# Changing a minibinder against a Lachnospiraceae molecular chaperone

The target was a molecular chaperone from unclassified Lachnospiraceae, possibly a single domain of it.

Target sequence: MEDIRTQQIEAVEVLKDYNERLVRSMKNIIPELEGDRKKDTDKFLDEIIKGINWEIGILNGTMELINEGEERVKKEEINGSILKLSKALEGKQDHEIATSLKETLPVFENFGKVAEEVLKLVK

Starting binder: SFKLIFKLPNFKEKVTKEQLEVFLEIIRSAYKKKGGDEKELEKIIKKIEKLFENGELNMLIMIRFSMKVVKFFSLK

The complexes were modeled, so both the structures and the binding outcomes are predictions rather than measurements.

## 1. F2->L/L60->I/I63->A

This mutant was expected to be a weaker binder than the start, which remained the running best. Binder loop residue F2 had rested against target L45, D46 and L89, whereas leucine only grazed I49, N53 and L89. In binder helix 3, I63 had covered target G57 and I58, but alanine hardly reached I58. Binder I60 still met target Q7 and Q8, so lost hydrophobic bulk at 2 and 63 seemed the likelier cause.

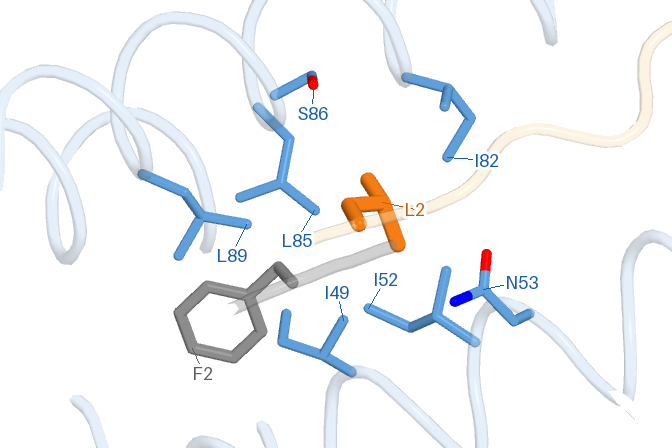
F2->L near target I49, N53 and L89, with the old binder laid onto the new pose (old side chain gray, new orange, target residues blue). Dashes in these pictures mark polar contacts in a single prediction; a bond that most other predictions lack is treated as absent in the text.

## 2. E25->Q

A weaker binder was expected from E25->Q, and it was dropped. In binder helix 1, E25 had formed a salt bridge with target K50, which neutral glutamine only brushed. The bridge from binder R64 to target E10 also disappeared, so lost charge pairing probably contributed.

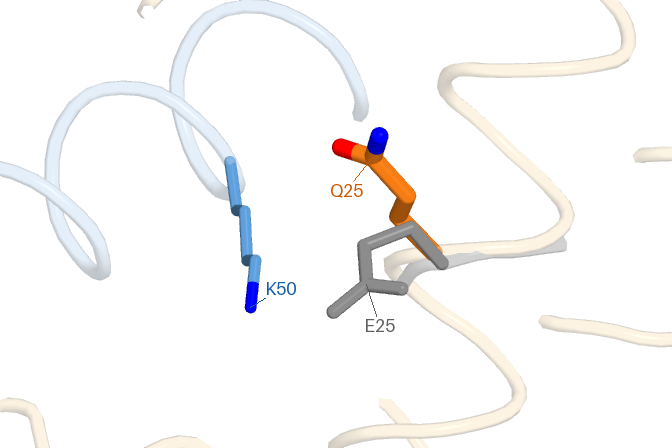
E25->Q beside target K50.

## 3. V70->K

With V70->K, the design was expected to be a much weaker binder, so valine stayed. From binder helix 3, V70 had sat against target Y18 and W54, and the mutant could not be placed reliably. Those aromatic rings probably accommodated a compact hydrophobe better than a long, charged side chain.

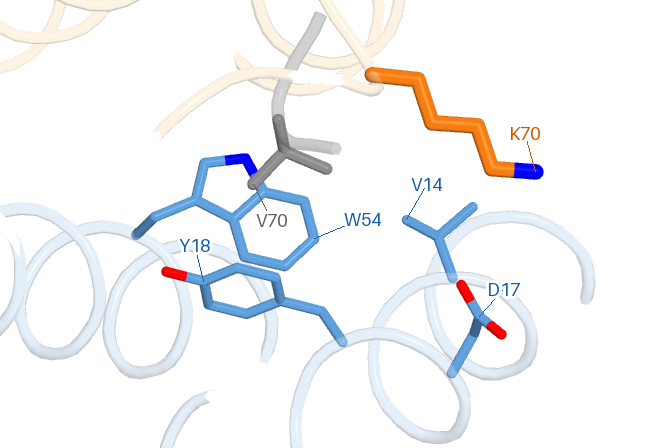
V70->K near target V14, D17, Y18 and W54.

## 4. F6->M/F11->E

This pair was expected to make a stronger binder and became the running best. Both changes lay in the binder's N-terminal loop. F6 had touched target I56 and made a backbone hydrogen bond to N53, while methionine only skimmed N79 and L83. Binder F11 had leaned on target E64. Glutamate kept that contact, added G61 and hydrogen-bonded to the E64 backbone. That bond may have outweighed the repulsion between the glutamates, though neither change was tested alone.

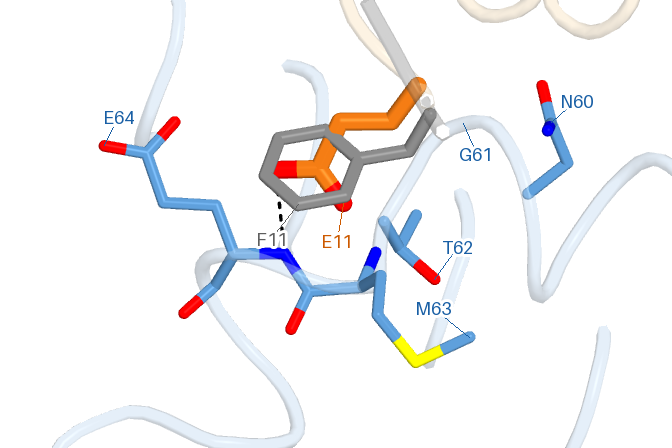
F11->E beside target residues N60 through E64.

## 5. E11->G/S29->K/F73->L

Against the new running best, a much weaker binder was expected, and the changes were discarded. Binder E11 had engaged target G61 and E64, S29 in helix 1 had touched target K50, and F73 in helix 3 had met target Y18 and K50. No trustworthy complex emerged. Glycine may have loosened the loop, or the new lysine may have repelled target K50.

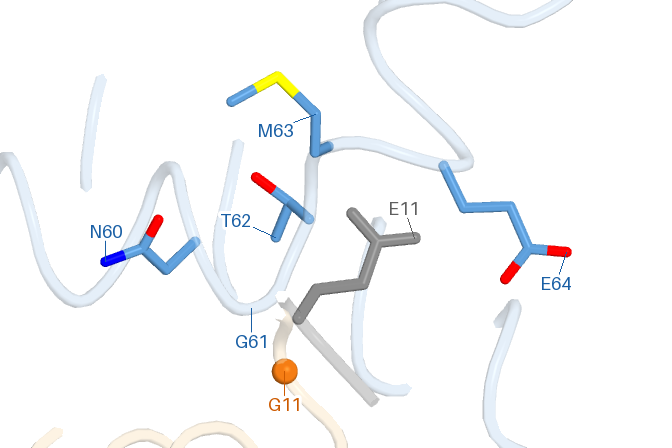
E11->G near target G61 and E64.

## 6. K3->R/I63->L/F72->Y

This mutant was also expected to be a much weaker binder and was not kept. Binder loop residue K3 had grazed target I49 and N53. In helix 3, I63 had covered target G57 and I58, and F72 had met target R21. Leucine's different branching may have fitted poorly, but the mutant's placement was too uncertain to identify a cause.

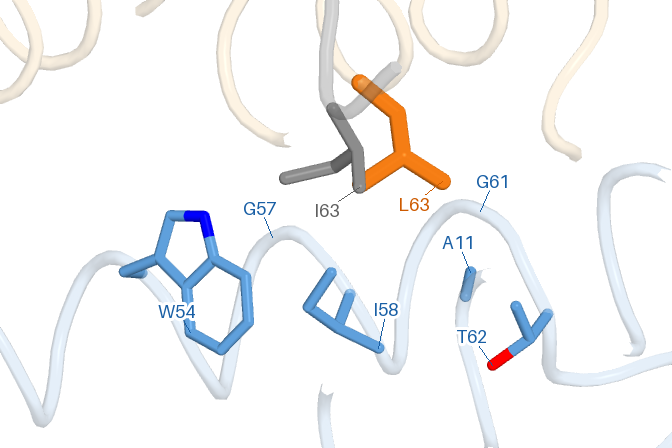
I63->L among target W54, G57, I58 and G61.

## 7. L8->K/V22->S

The expectation here was a far weaker binder, leaving the running best unchanged. Binder loop residue L8 had nestled among target I56, N60, K75 and I78, while V22 in helix 1 had touched target N53. The mutant had no dependable binding arrangement. Putting a positive charge near target K75 or losing valine's nonpolar surface could each have hurt.

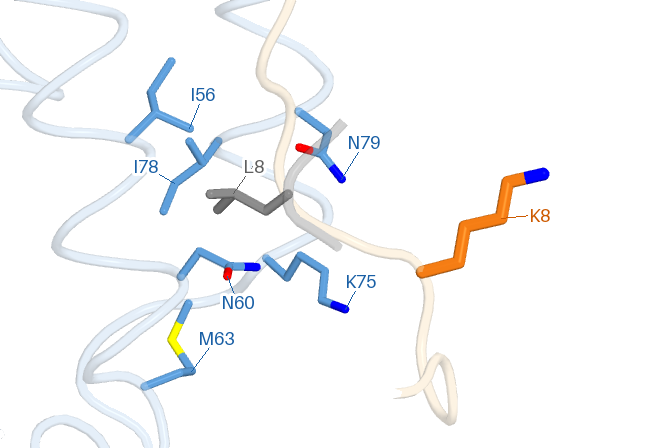
L8->K near target I56, K75 and I78, with the mutant laid onto the earlier design's pose.

## 8. L8->F/F72->H/S74->A

This mutant was expected to bind about as well as the running best and was not adopted. Binder F8 and H72 made no persistent target contacts, giving up those of L8 and F72, and binder E11 lost its hydrogen bond. In the binder's C-terminal loop, S74 had brushed target E47, whereas alanine made a backbone hydrogen bond to S25. The contacts did not readily explain the tie, but L8 was evidently replaceable here.

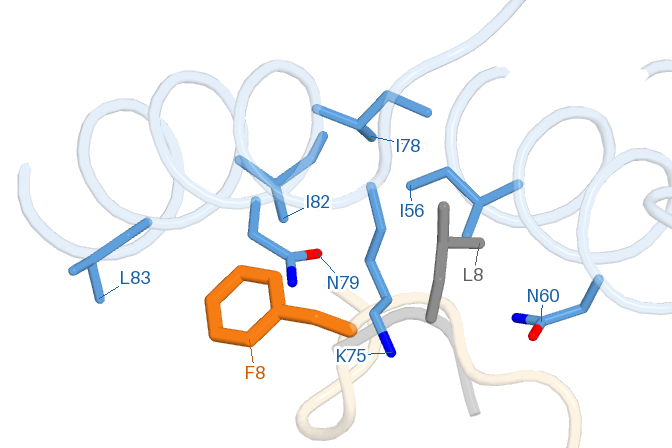
L8->F near target I56, N60, K75 and I78.

## 9. L8->S/L60->N/S74->N

These changes were expected to yield a much weaker binder and were dropped. Polar side chains replaced binder L8, beside target I56 and I78, and binder L60, beside target Q7 and Q8. Binder S74 had made only a glancing contact. Lost hydrophobic surface was a plausible cause, but there was no reliable complex to inspect.

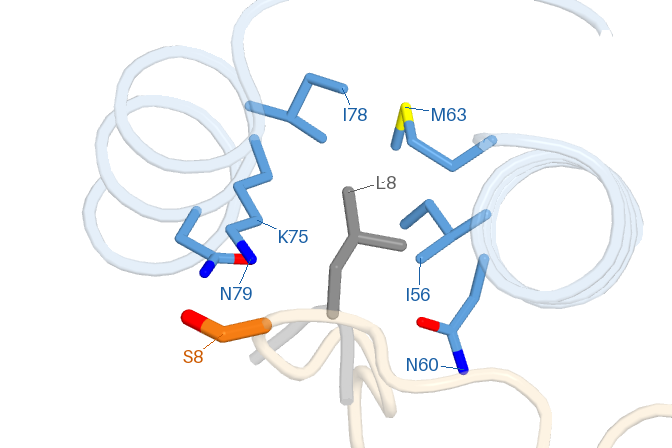
L8->S near target I56, N60 and I78.

## 10. M67->I

On its own, M67->I was expected to give a weaker binder, so methionine stayed. From binder helix 3, M67 had reached target E10, A11 and V14. Isoleucine kept only A11 and V14, and binder L75 lost touch with target S25. The site seemed to suit methionine's longer, more flexible chain.

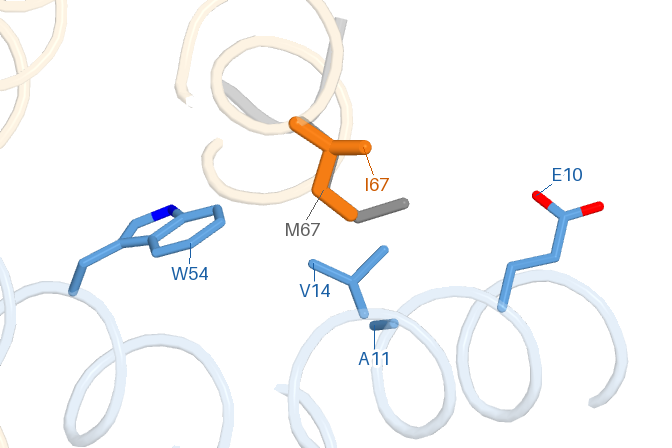
M67->I near target E10, A11, V14 and W54.

## 11. K7->F

A stronger binder was expected from K7->F, which became the running best. In the binder's N-terminal loop, K7 had scarcely reached target N79. Phenylalanine settled among target I56, L59, N60, M63, K75, I78, N79 and I82, with a backbone hydrogen bond to N79. Neighboring binder L8 gave up target K75 and I78, and binder P9 lost target N60. Burying a ring in this largely hydrophobic pocket apparently more than repaid those losses.

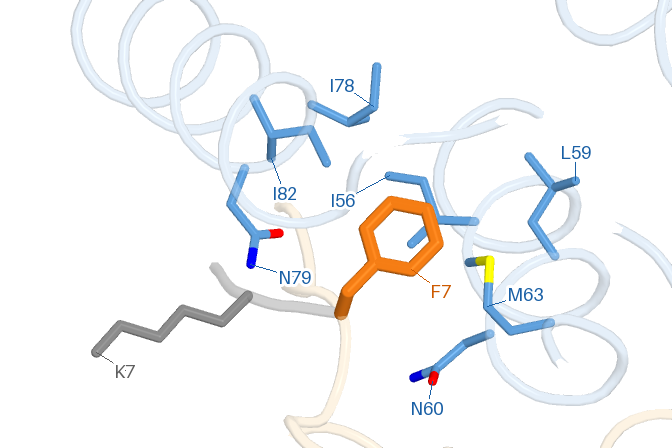
K7->F among target I56, L59, M63, I78 and I82.

## 12. F23->T

This mutant was expected to be a weaker binder and was set aside. F23 in binder helix 1 had lain against target W54 and G57, while threonine made no lasting contact. Glycine leaves open space on a helix surface, which the ring probably filled better than a short polar side chain could.

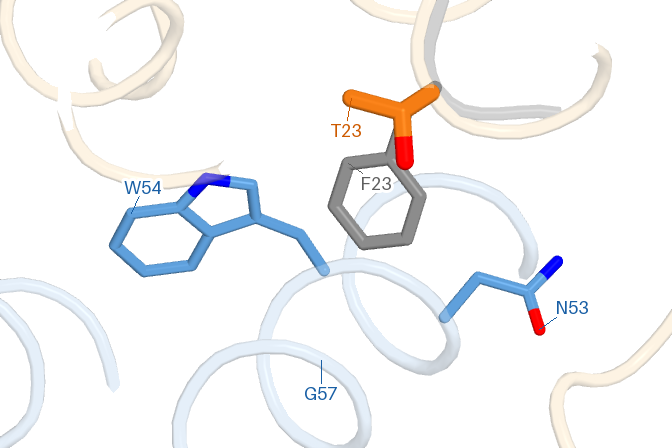
F23->T opposite target N53, W54 and G57.

## 13. N10->L/F23->I/K76->N

Together these were expected to produce a far weaker binder, and none was kept. Binder loop position 10 only brushed target K75, before and after. Binder I23 lost the ring's contacts with target W54 and G57. At the binder's C-terminus, K76 had formed salt bridges with target E32 and D40, while asparagine made a backbone hydrogen bond to S25. Binder E11 also lost its packing against target G61 and E64. Mutant 12 suggested that removing F23 explained part of the decline.

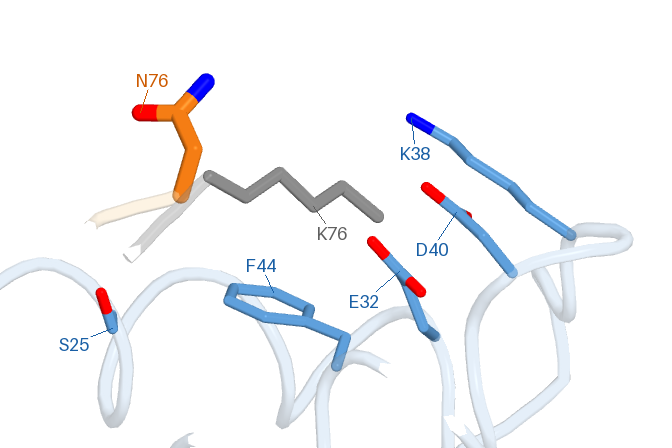
K76->N near target S25, E32, D40 and F44.

## 14. M6->Y/K33->R/M59->L

A much weaker binder was expected, so the running best stood. Binder Y6 kept methionine's contacts with target N79, I82 and L83 and added a backbone hydrogen bond to N60. In binder helix 1, K33 had formed a salt bridge with target E47, but arginine instead sat near the like-charged K43. In helix 3, L59 kept target N60 but lost G57 and G61, and binder F23 lost target W54. These losses along the helices may have dominated.

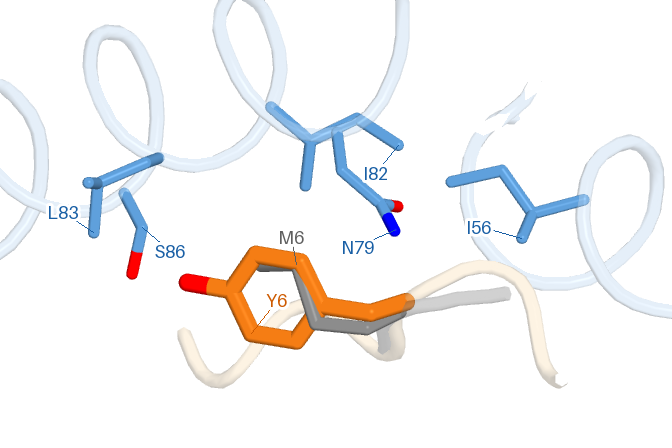
M6->Y near target N79, I82 and L83.

## 15. L4->K/M6->Q/K76->R

This combination was likewise expected to be a much weaker binder and was discarded. Binder loop residues L4 and M6 had together covered target N79, I82, L83, L85, S86 and L89. Their replacements left that patch and made backbone hydrogen bonds to target N53, as binder K3 and I5 lost theirs. Binder R76 retained lysine's salt bridges but approached the positive target K38. Uncovering the mostly hydrophobic patch seemed the likeliest problem.

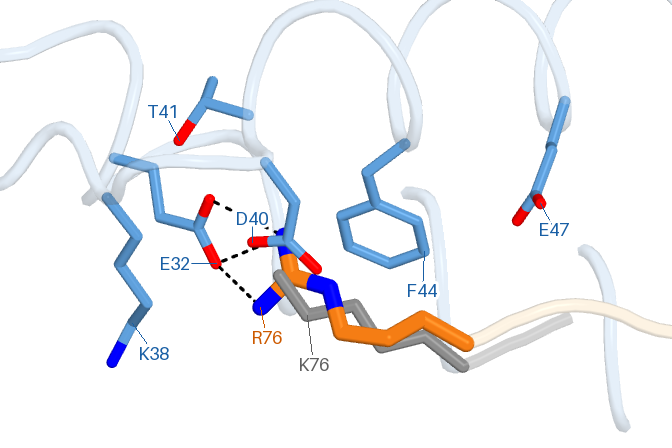
K76->R near target E32, K38, D40 and F44.

## 16. K33->Q/F73->Y/S74->L

This mutant was expected to be a stronger binder and became the running best. Binder Q33 replaced the salt bridge to target E47 with a hydrogen bond. Binder Y73 left target Y18 and K50 and only grazed R21. Where S74 had made glancing contacts, binder L74 lay against target K50 and made backbone hydrogen bonds to Y18 and R21. Binder I63 and M67 both gained target W54, although K76 lost its salt bridges. Better seating of helix 3 may explain the gain, but no single change could be credited.

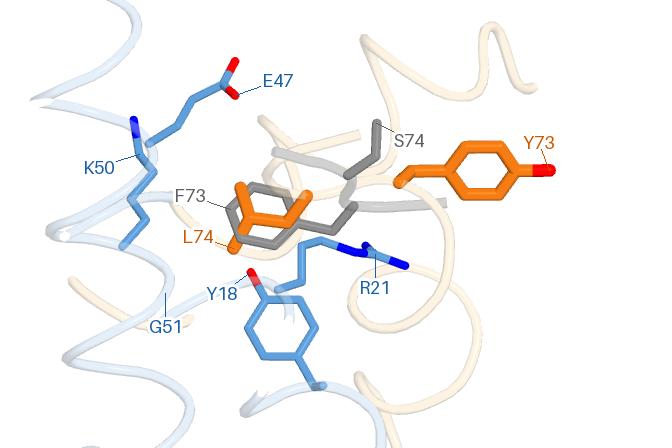
S74->L and F73->Y near target Y18, R21, E47 and K50.

## The final design and what the predictions favored

Mutant 16 was the overall best and was expected to be a much stronger binder than the start. It carried F6->M/K7->F/F11->E/K33->Q/F73->Y/S74->L.

Final binder: SFKLIMFLPNEKEKVTKEQLEVFLEIIRSAYKQKGGDEKELEKIIKKIEKLFENGELNMLIMIRFSMKVVKFYLLK

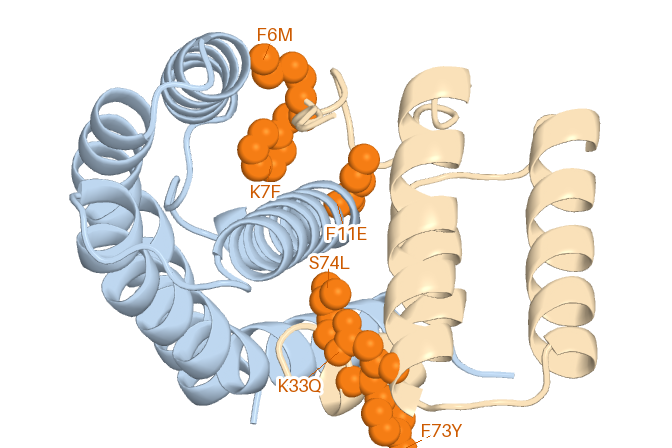
The final complex, with the target pale blue, the binder pale orange and side chains that differ from the start as orange spheres.

In the binder's N-terminal loop, the predictions favored hydrophobic side chains. The clearest case was F7, in the pocket around target I56, L59 and I78, with L4 and M6 covering the patch around I82. On the binder's helices, single changes supported aromatic F23 and compact V70 against target W54, flexible M67 over target A11 and V14, and acidic E25, although its bridge to target K50 was absent from the final model.

Hydrophobic M59, L60 and I63 had support only from combined changes, as did hydrogen-bonding E11 and Q33, and L74 with its backbone bonds. Binder K76's salt bridges appeared dispensable. The predictions argued against shrinking the hydrophobic anchors, making them polar or charged, and, more tentatively, placing positive charge beside the target's lysines.